User: What surface does this minibinder cover? The target is a DUF7704 domain-containing protein from Dikarya.

Target: MAPLTRLPLAYRLFFLYLEPVSALVGAFFTHFRQQRYLELLNSASAPARLVPLSTSVAMSQLANMYFFFAINEALVLRSTSNLRVWRAVLLVLLIADFGHLYSMKELGPGIYYNVMDWNVGDIGNVPWVYAGATMRCCFLAGVGL

Starting binder: SVAERIVAILEYFAKADKEKKALDKEIDKASPEDKARLEKEFDKIKEKEYPADDEFTHVIYFG

Backbone model:
């Protein structure tokens, strides 16, 4: 589509491909690999064998939200070149980035900056979110537009 | 195909989950000596799942 080819490749690659796929990976772990997700998040509080039922249901609801995020971002942004729609979607996701990062504060402030201690789950929850928030801020500021 | 690989990986995890749930029930009612053996069996399943997690991530990102 001619209108989409006018956006910088970095925005198209990240928002239409990389981030939606990463959200689907998040959905997979929070629904199908719940104990592994909790171990990666905080090994000290992770259940020894099975995730309690109420926790499991809540995590599956989180997985549904990751799935929603992936398909909403990928489909809505592909369906339009209207910058107002793009800005609205990306602003909503930027607000969600801050909410996500805020939810992690009880893991201790080190989770945000101790890069040598990040495991593969922390990379998805922290620096990957930093990258997404940066890309959204750049878009909202008009960089390359 | 990538879709066939993804389905196979998901089926592997579903089977592993079923086995872990069965072991959890056996552990809850086992004698102390049997409990230790059953917990080792449970941990073997968990250890095999970690490489499969990496495979899933690789298939998703790199096909």
């Amino acid at each position: 589509m001619a209108p989409l080819t006018r956006l910088p490749l970095a925005y198209r690659l990240f928002f239409l491909y990389l981030e939606p796929v990463s959200a689907l990976v998040g959905a997979f772990f929070t629904h199908f690999r719940q104990q592994r997700y909790l171990e990666l998040l905080n090994s000290a509080s992770a259940p020894a064998r099975l995730v309690p039922l109420s926790t499991s249901v809540a995590m599956s609801q989180l997985a549904n939200m990751y799935f929603f995020f992936a398909i909403n971002e990928a489909l809505v942004l592909r369906s339009t070149s209207n910058l107002r729609v793009w800005r609205a979607v990306l602003l909503v996701l930027l607000i969600a980035d801050f909410g996500h990062l805020y939810s992690m504060k009880e893991l201790g402030p080190g989770i945000y900056y101790n890069v040598m201690d990040w495991n593969v789950g922390d990379i998805g929850n922290v620096p990957w979110v930093y990258a997404g928030a940066t890309m959204r801020c750049c878009f909202l500021a008009g960089v390359g537009l | 195909s990538v879709a066939e690989r993804i389905v196979a990986i998901l089926e592997y995890f579903a089977k592993a989950d079923k086995e872990k749930k069965a072991l959890d029930k056996e552990i809850d009612k086992a004698s102390p000596e049997d409990k230790a053996r059953l917990e080792k069996e449970f941990d073997k399943i968990k250890e095999k799942e970690y490489p499969a997690d990496d495979e899933f991530t690789h298939v998703i990102y790199f096909g």

Expert: Two binder helices cover a greasy helical stretch of the target, including Val21, Val25 and Phe28, and a charged region holding Arg33, Arg36, Glu39 and Arg49. All structures and binding changes here come from a prediction model and its score, with nothing measured in the lab.

User: What does F42T+F56A do? Binder Phe42 rests on target Arg49 and Leu50, and binder Phe56 on target Phe28.

Expert: Predicted affinity is far lower, and no reliable pose emerges. Both mutations remove a large ring, probably costing hydrophobic contact, though their effects can't be separated.

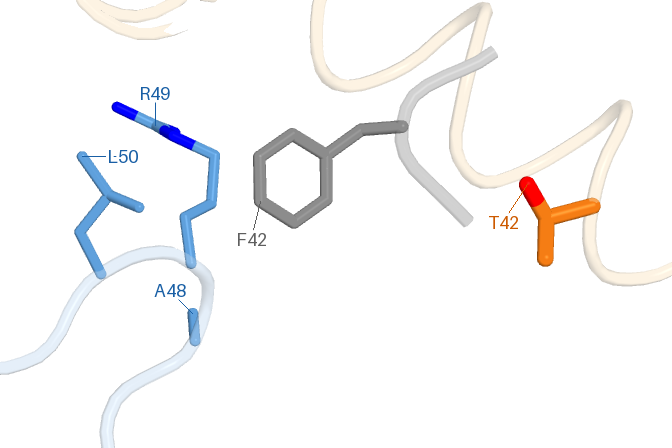
F42T overlaid on the earlier pose near target Arg49 and Leu50, with the old side chain gray, the new one orange and target residues blue. Throughout, dashed lines are the polar contacts of just the one model drawn; some don't hold up in repeat predictions, and the text doesn't count them.

User: And K21I? Binder Lys21 only grazes target Leu50.

Expert: Predicted affinity increases, making this the running best. Ile21 also just brushes Leu50, while binder Lys46 gains a hydrogen bond to the backbone of target Ala48. A nonpolar neighbor may suit Leu50, but the contacts explain little.

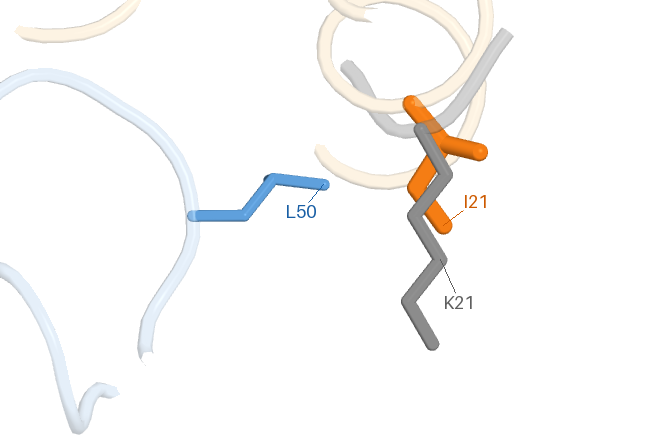
K21I beside target Leu50.

User: What about E49Y+F56W? Binder Glu49 forms a salt bridge with target Arg33, and binder Phe56 now touches target Phe28 and Phe29.

Expert: The pair is predicted to be strongly deleterious, leaving the pose uncertain. Tyrosine gives up the charge pairing, and tryptophan may crowd the target's rings.

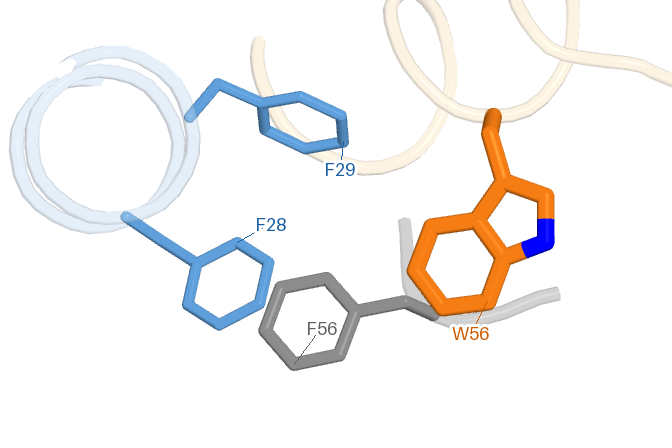
F56W overlaid on the earlier pose near target Phe28 and Phe29.

User: How does L10M+F42D fare? Binder Leu10 leans on target Phe28, and binder Phe42 on target Arg49 and Leu50.

Expert: It is far inferior by the score, with no dependable placement. Aspartate could in principle pair with arginine, but perhaps cannot replace the ring's broad surface. Methionine may share the blame.

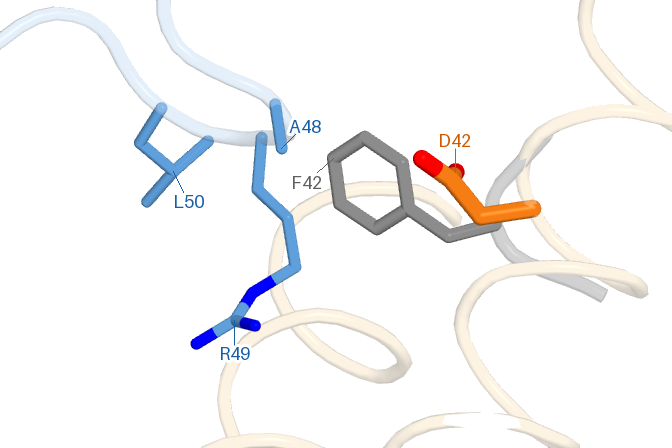
F42D overlaid on the earlier pose near target Arg49 and Leu50.

User: And F13Y alone? Binder Phe13 lies against target Phe28 and Arg33.

Expert: Predicted affinity decreases sharply, and the pose becomes unreliable. The only addition is a hydroxyl, so extra length or polarity seems unwelcome here.

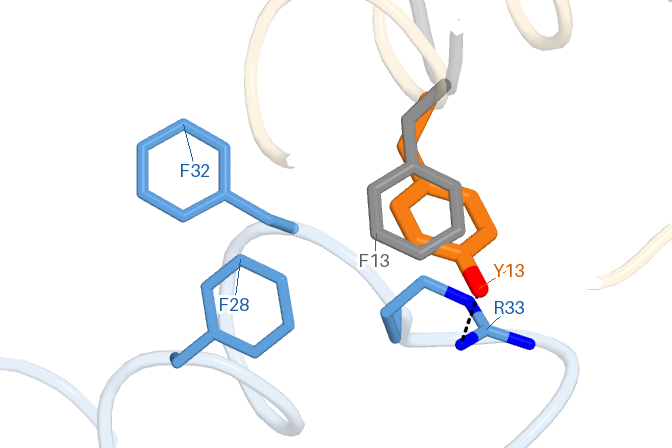
F13Y near target Phe28, Phe32 and Arg33.

User: What happens with K46P+Y50N? Binder Lys46 bonds to target Glu39 and Ala48, while binder Tyr50 rests on target Arg36 and hydrogen-bonds to that same glutamate.

Expert: Predicted affinity is much lower, without a trustworthy pose. Proline removes a charge and probably disrupts the helix, and asparagine offers Arg36 little surface.

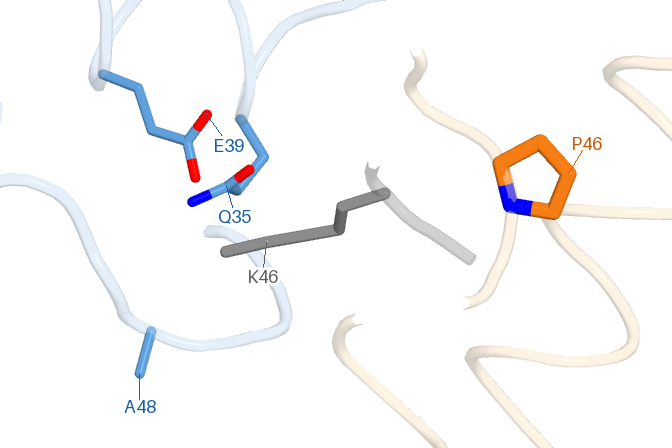
K46P overlaid on the earlier pose near target Gln35, Glu39 and Ala48.

User: And Y50F+I60V? Binder Tyr50 touches target Arg36 and Glu39, and binder Ile60 meets target Val25.

Expert: Though chemically modest, this is predicted to be highly deleterious, and the binder has no clear placement. The missing hydroxyl, the shorter reach toward Val25, or both could be responsible.

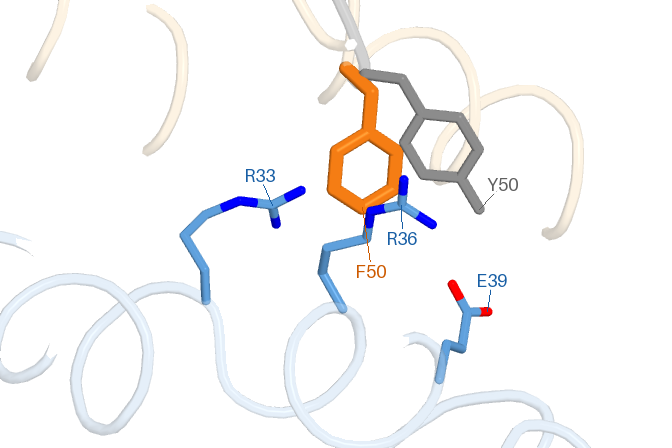
Y50F overlaid on the earlier pose near target Arg36 and Glu39.

User: What of I27H+Y50D? Binder Ile27 lies along target Arg49, and binder Tyr50 has those same partners.

Expert: The variant is greatly inferior by the score and yields no credible pose. Aspartate may be repelled by target Glu39, and histidine may fit the arginine's carbon chain poorly.

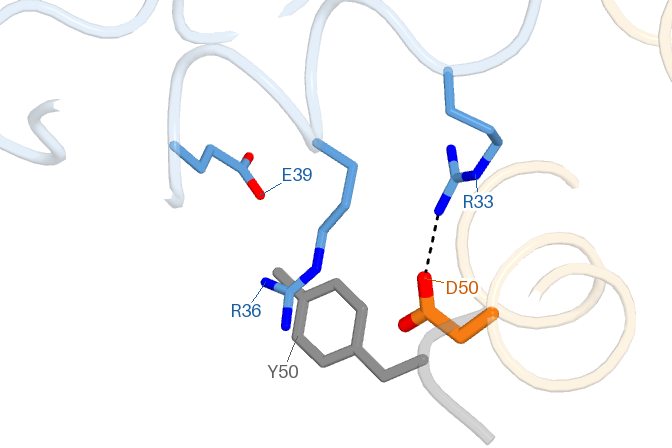
Y50D near target Arg33, Arg36 and Glu39.

User: How about D24S+I60M? Binder Asp24 makes a salt bridge with target Arg49 and touches Leu50, and binder Ile60 sits on target Val25.

Expert: Predicted affinity is higher, and both mutations enter the running best. Ser24 hydrogen-bonds to Arg49 and keeps the Leu50 contact. Met60 reaches target Leu24 as well as Val25, which binder Phe56 now also touches. Broader hydrophobic coverage may explain the gain, though neither mutation is isolated. The hydrogen bonds from binder Lys46 to target Ala48 and binder Tyr50 to target Glu39 disappear, so they seem dispensable.

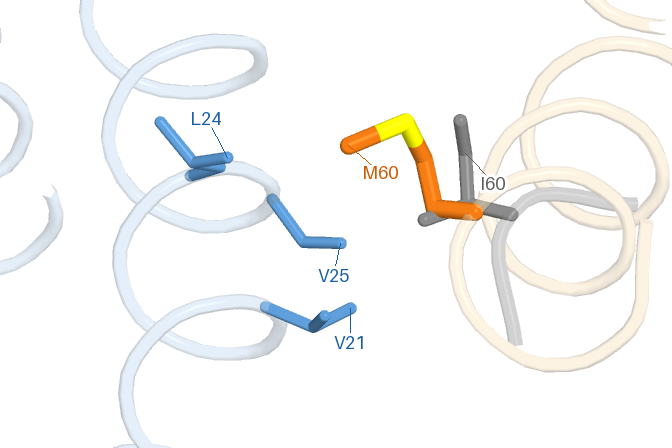
I60M near target Val21, Leu24 and Val25.

User: And L10P, where the binder's leucine contacts target Phe28?

Expert: Predicted affinity decreases steeply, with no settled pose. Proline lacks the backbone hydrogen that a helix needs, so it likely distorts the first helix while shrinking the contact.

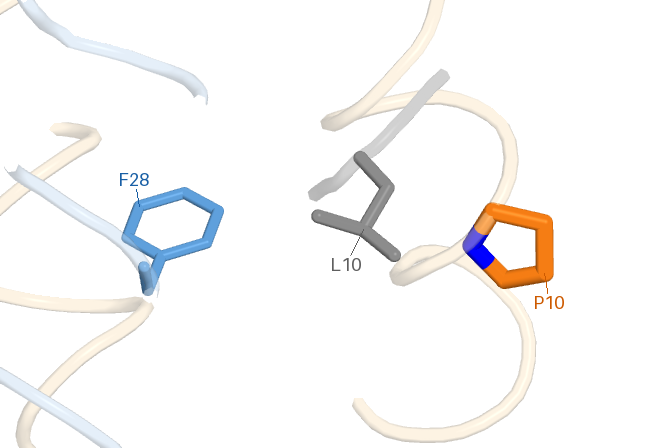
L10P overlaid on the earlier pose near target Phe28.

User: What does F13L+Y61F do? Binder Phe13 touches target Phe28 and Arg33. Binder Tyr61 touches target Val21 and hydrogen-bonds to Ser22.

Expert: This is predicted to be beneficial and becomes the running best. Leu13 keeps both partners. Phe61 nestles against target Leu18, Val21 and Ser22, and its backbone hydrogen-bonds to target Tyr17. Binder Asp53 also gains packing against target Arg33. Shedding the hydroxyl may let the ring settle into greasy surroundings, but either mutation could supply the gain.

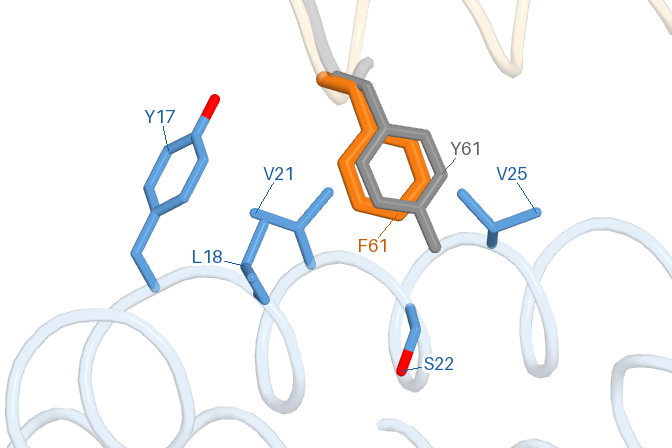
Y61F near target Tyr17, Leu18, Val21 and Ser22.

User: And Y50K? Binder Tyr50 now just rests on target Arg36.

Expert: Predicted affinity is far lower, and the pose is in doubt. This single mutation shows that the position matters. Lysine probably loses the flat contact and brings a positive charge beside the arginine.

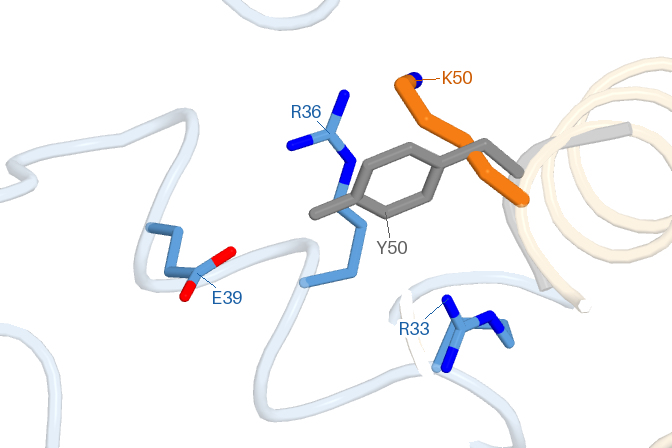
Y50K overlaid on the earlier pose near target Arg36 and Glu39.

User: What about L13F+E49V? Binder Leu13 contacts target Phe28 and Arg33, and binder Glu49 pairs with that arginine.

Expert: It is inferior by the score. Phe13 keeps the same partners, but Val49 hardly reaches Arg33, and binder Asp53 stops packing against it. The lost salt bridge is a plausible cause, though the restored ring may contribute.

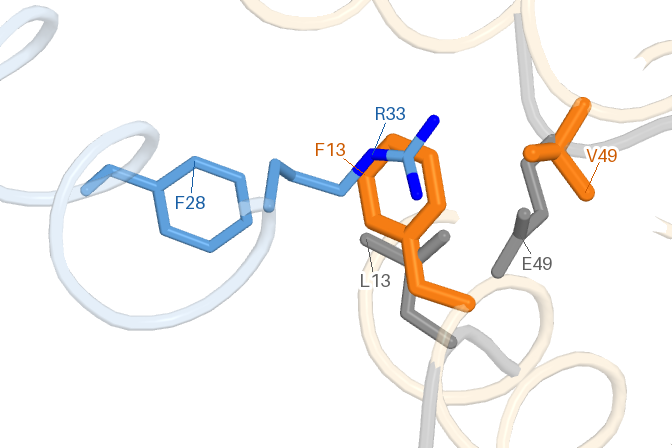
L13F+E49V near target Phe28 and Arg33.

User: And L13Y+F56I? Binder Leu13 is as before, and binder Phe56 spans target Val25 and Phe28.

Expert: Predicted affinity decreases. Tyr13 still touches Phe28 and Arg33, so tyrosine can be accommodated in this setting. Ile56 trades Val25 for target Phe29, and binder Phe61 shifts from target Leu18 to Val25. The hydrophobic face may fit less snugly.

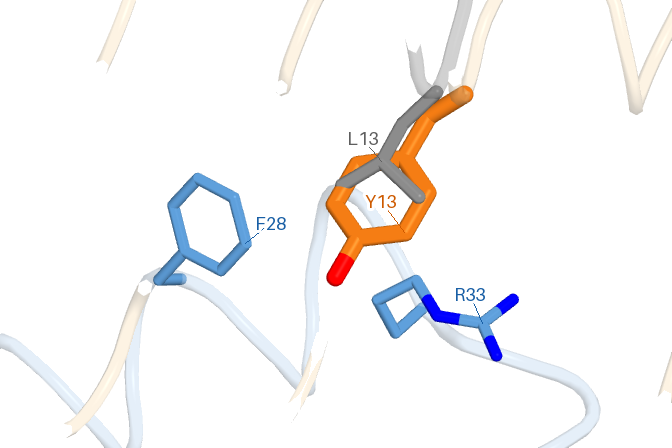
L13Y near target Phe28 and Arg33.

User: How does Y50M+F61L compare? Binder Tyr50 lies on target Arg36, and binder Phe61 contacts target Tyr17, Leu18, Val21 and Ser22.

Expert: It is predicted to be severely deleterious. Met50 still touches Arg36, but Leu61 retains only Ser22, and binder Met60 loses target Leu24. Leucine seems too small for this patch, although losing the tyrosine could also matter.

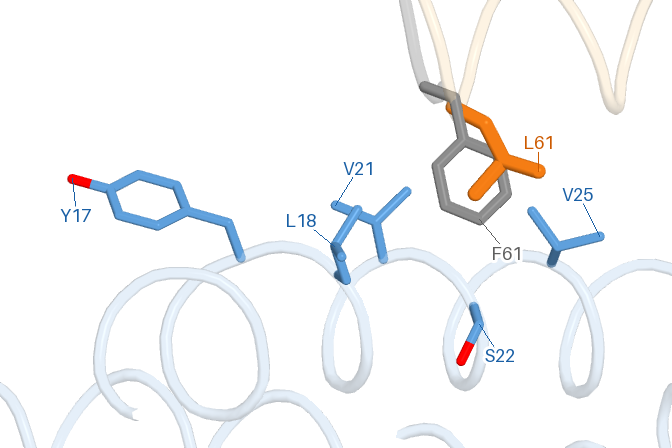
F61L near target Leu18, Val21 and Ser22.

User: What about I27K+D53A? Binder Ile27 touches target Arg49, while binder Asp53 rests on target Phe29 and forms a salt bridge with Arg33.

Expert: Predicted affinity is much lower, and no convincing pose results. Both changes likely work against the arginines, one adding a positive charge and the other removing a negative one.

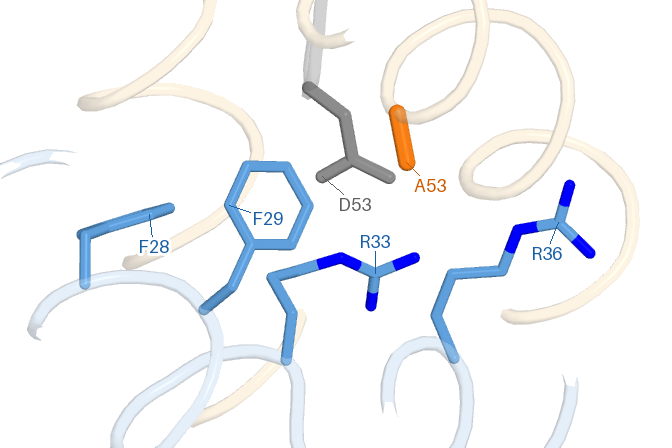
D53A near target Phe29 and Arg33.

User: And K20R+F56N? Binder Lys20 sits near the like charge of target Arg33, and binder Phe56 covers target Val25 and Phe28.

Expert: The variant is far inferior by the score, with an uncertain placement. Arginine preserves the repulsion, while asparagine puts a polar group against greasy residues, which seems the likelier problem.

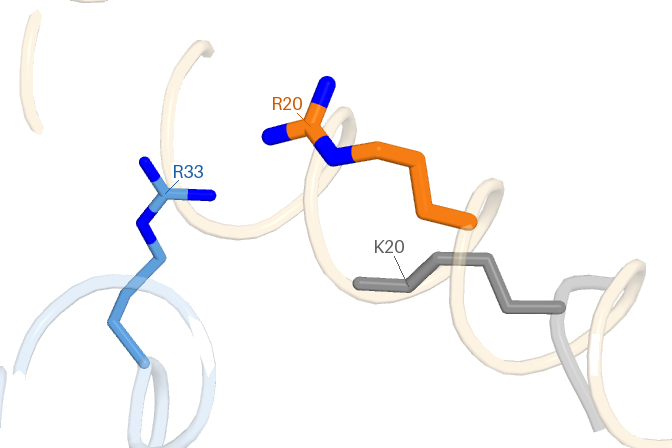
K20R near target Arg33.

User: What does D53Q+M60W do? Binder Asp53 contacts target Phe29 and Arg33, and binder Met60 touches target Leu24 and Val25.

Expert: Predicted affinity decreases greatly. Gln53 touches Phe29, Arg33 and Arg36 but forms no salt bridge, and a new one from binder Asp17 to Arg33 doesn't rescue the variant. Trp60 keeps only Val25, and binder Leu13 loses target Phe28. Lost charge and added bulk may both hurt.

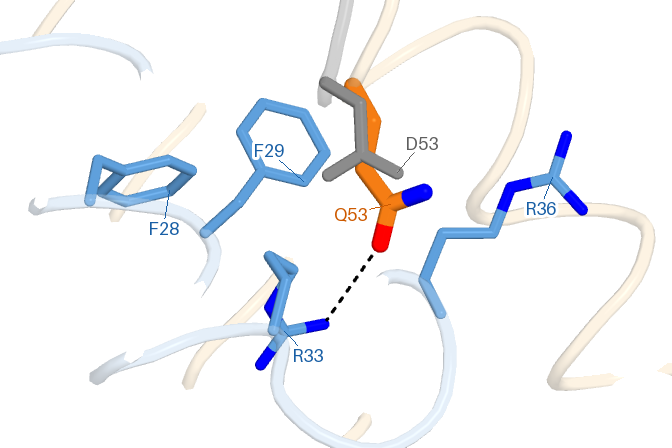
D53Q near target Phe29, Arg33 and Arg36.

User: And D17Y? Binder Asp17 only skims target Phe32.

Expert: It is predicted to be neutral, so the running best stands. The tyrosine finds no lasting partner, which suggests a peripheral position. Some contacts elsewhere come and go with little net effect.

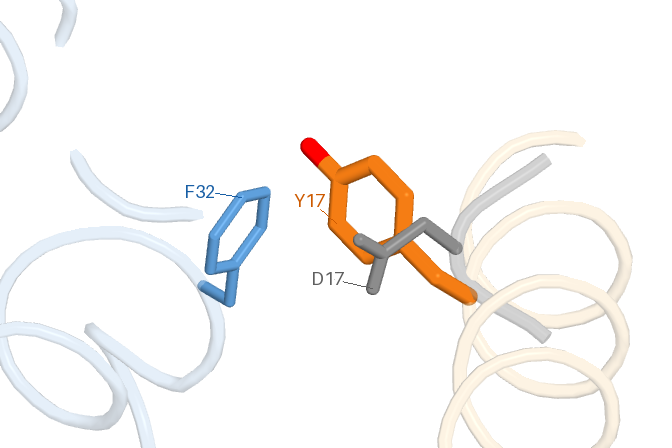
D17Y near target Phe32.

User: Which design is best overall?

Expert: The one carrying F13L+K21I+D24S+I60M+Y61F. Its predicted affinity is far higher than at the start, and its modelled interface is confident.

Final binder: SVAERIVAILEYLAKADKEKIALSKEIDKASPEDKARLEKEFDKIKEKEYPADDEFTHVMFFG

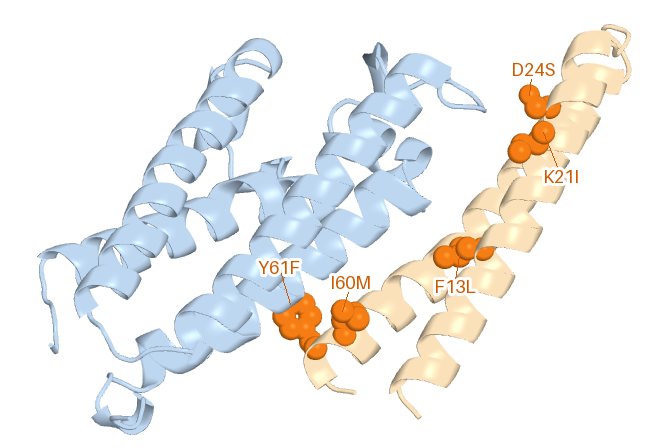
The whole final complex, with the target pale blue, the binder pale orange and side chains that differ from the start as orange spheres.

User: So what does this target want from a binder?

Expert: The predictions favor a continuous hydrophobic face, with binder Leu10 and Leu13 on target Phe28, binder Phe56 across target Val25 and Phe28, flexible binder Met60 over target Leu24 and Val25, and binder Phe61 against target Leu18 and Val21.

They also favor surrounding the arginines with acids and nonpolar surface. Binder Glu49 and Asp53 pair with target Arg33, and binder Tyr50 covers target Arg36. Target Arg49 is held by binder Ser24, Ile27, Asp28, Glu39 and Phe42, while binder Lys46 pairs with the target's own Glu39. At the edge, isoleucine is preferred to lysine at binder position 21.

The predictions argue against helical prolines, tyrosine at binder position 13, new positive charges near the arginines, removing the acids facing Arg33, and replacing the binder's rings at 42, 50, 56 or 61. Much of this rests on paired mutations, so the individual preferences remain tentative.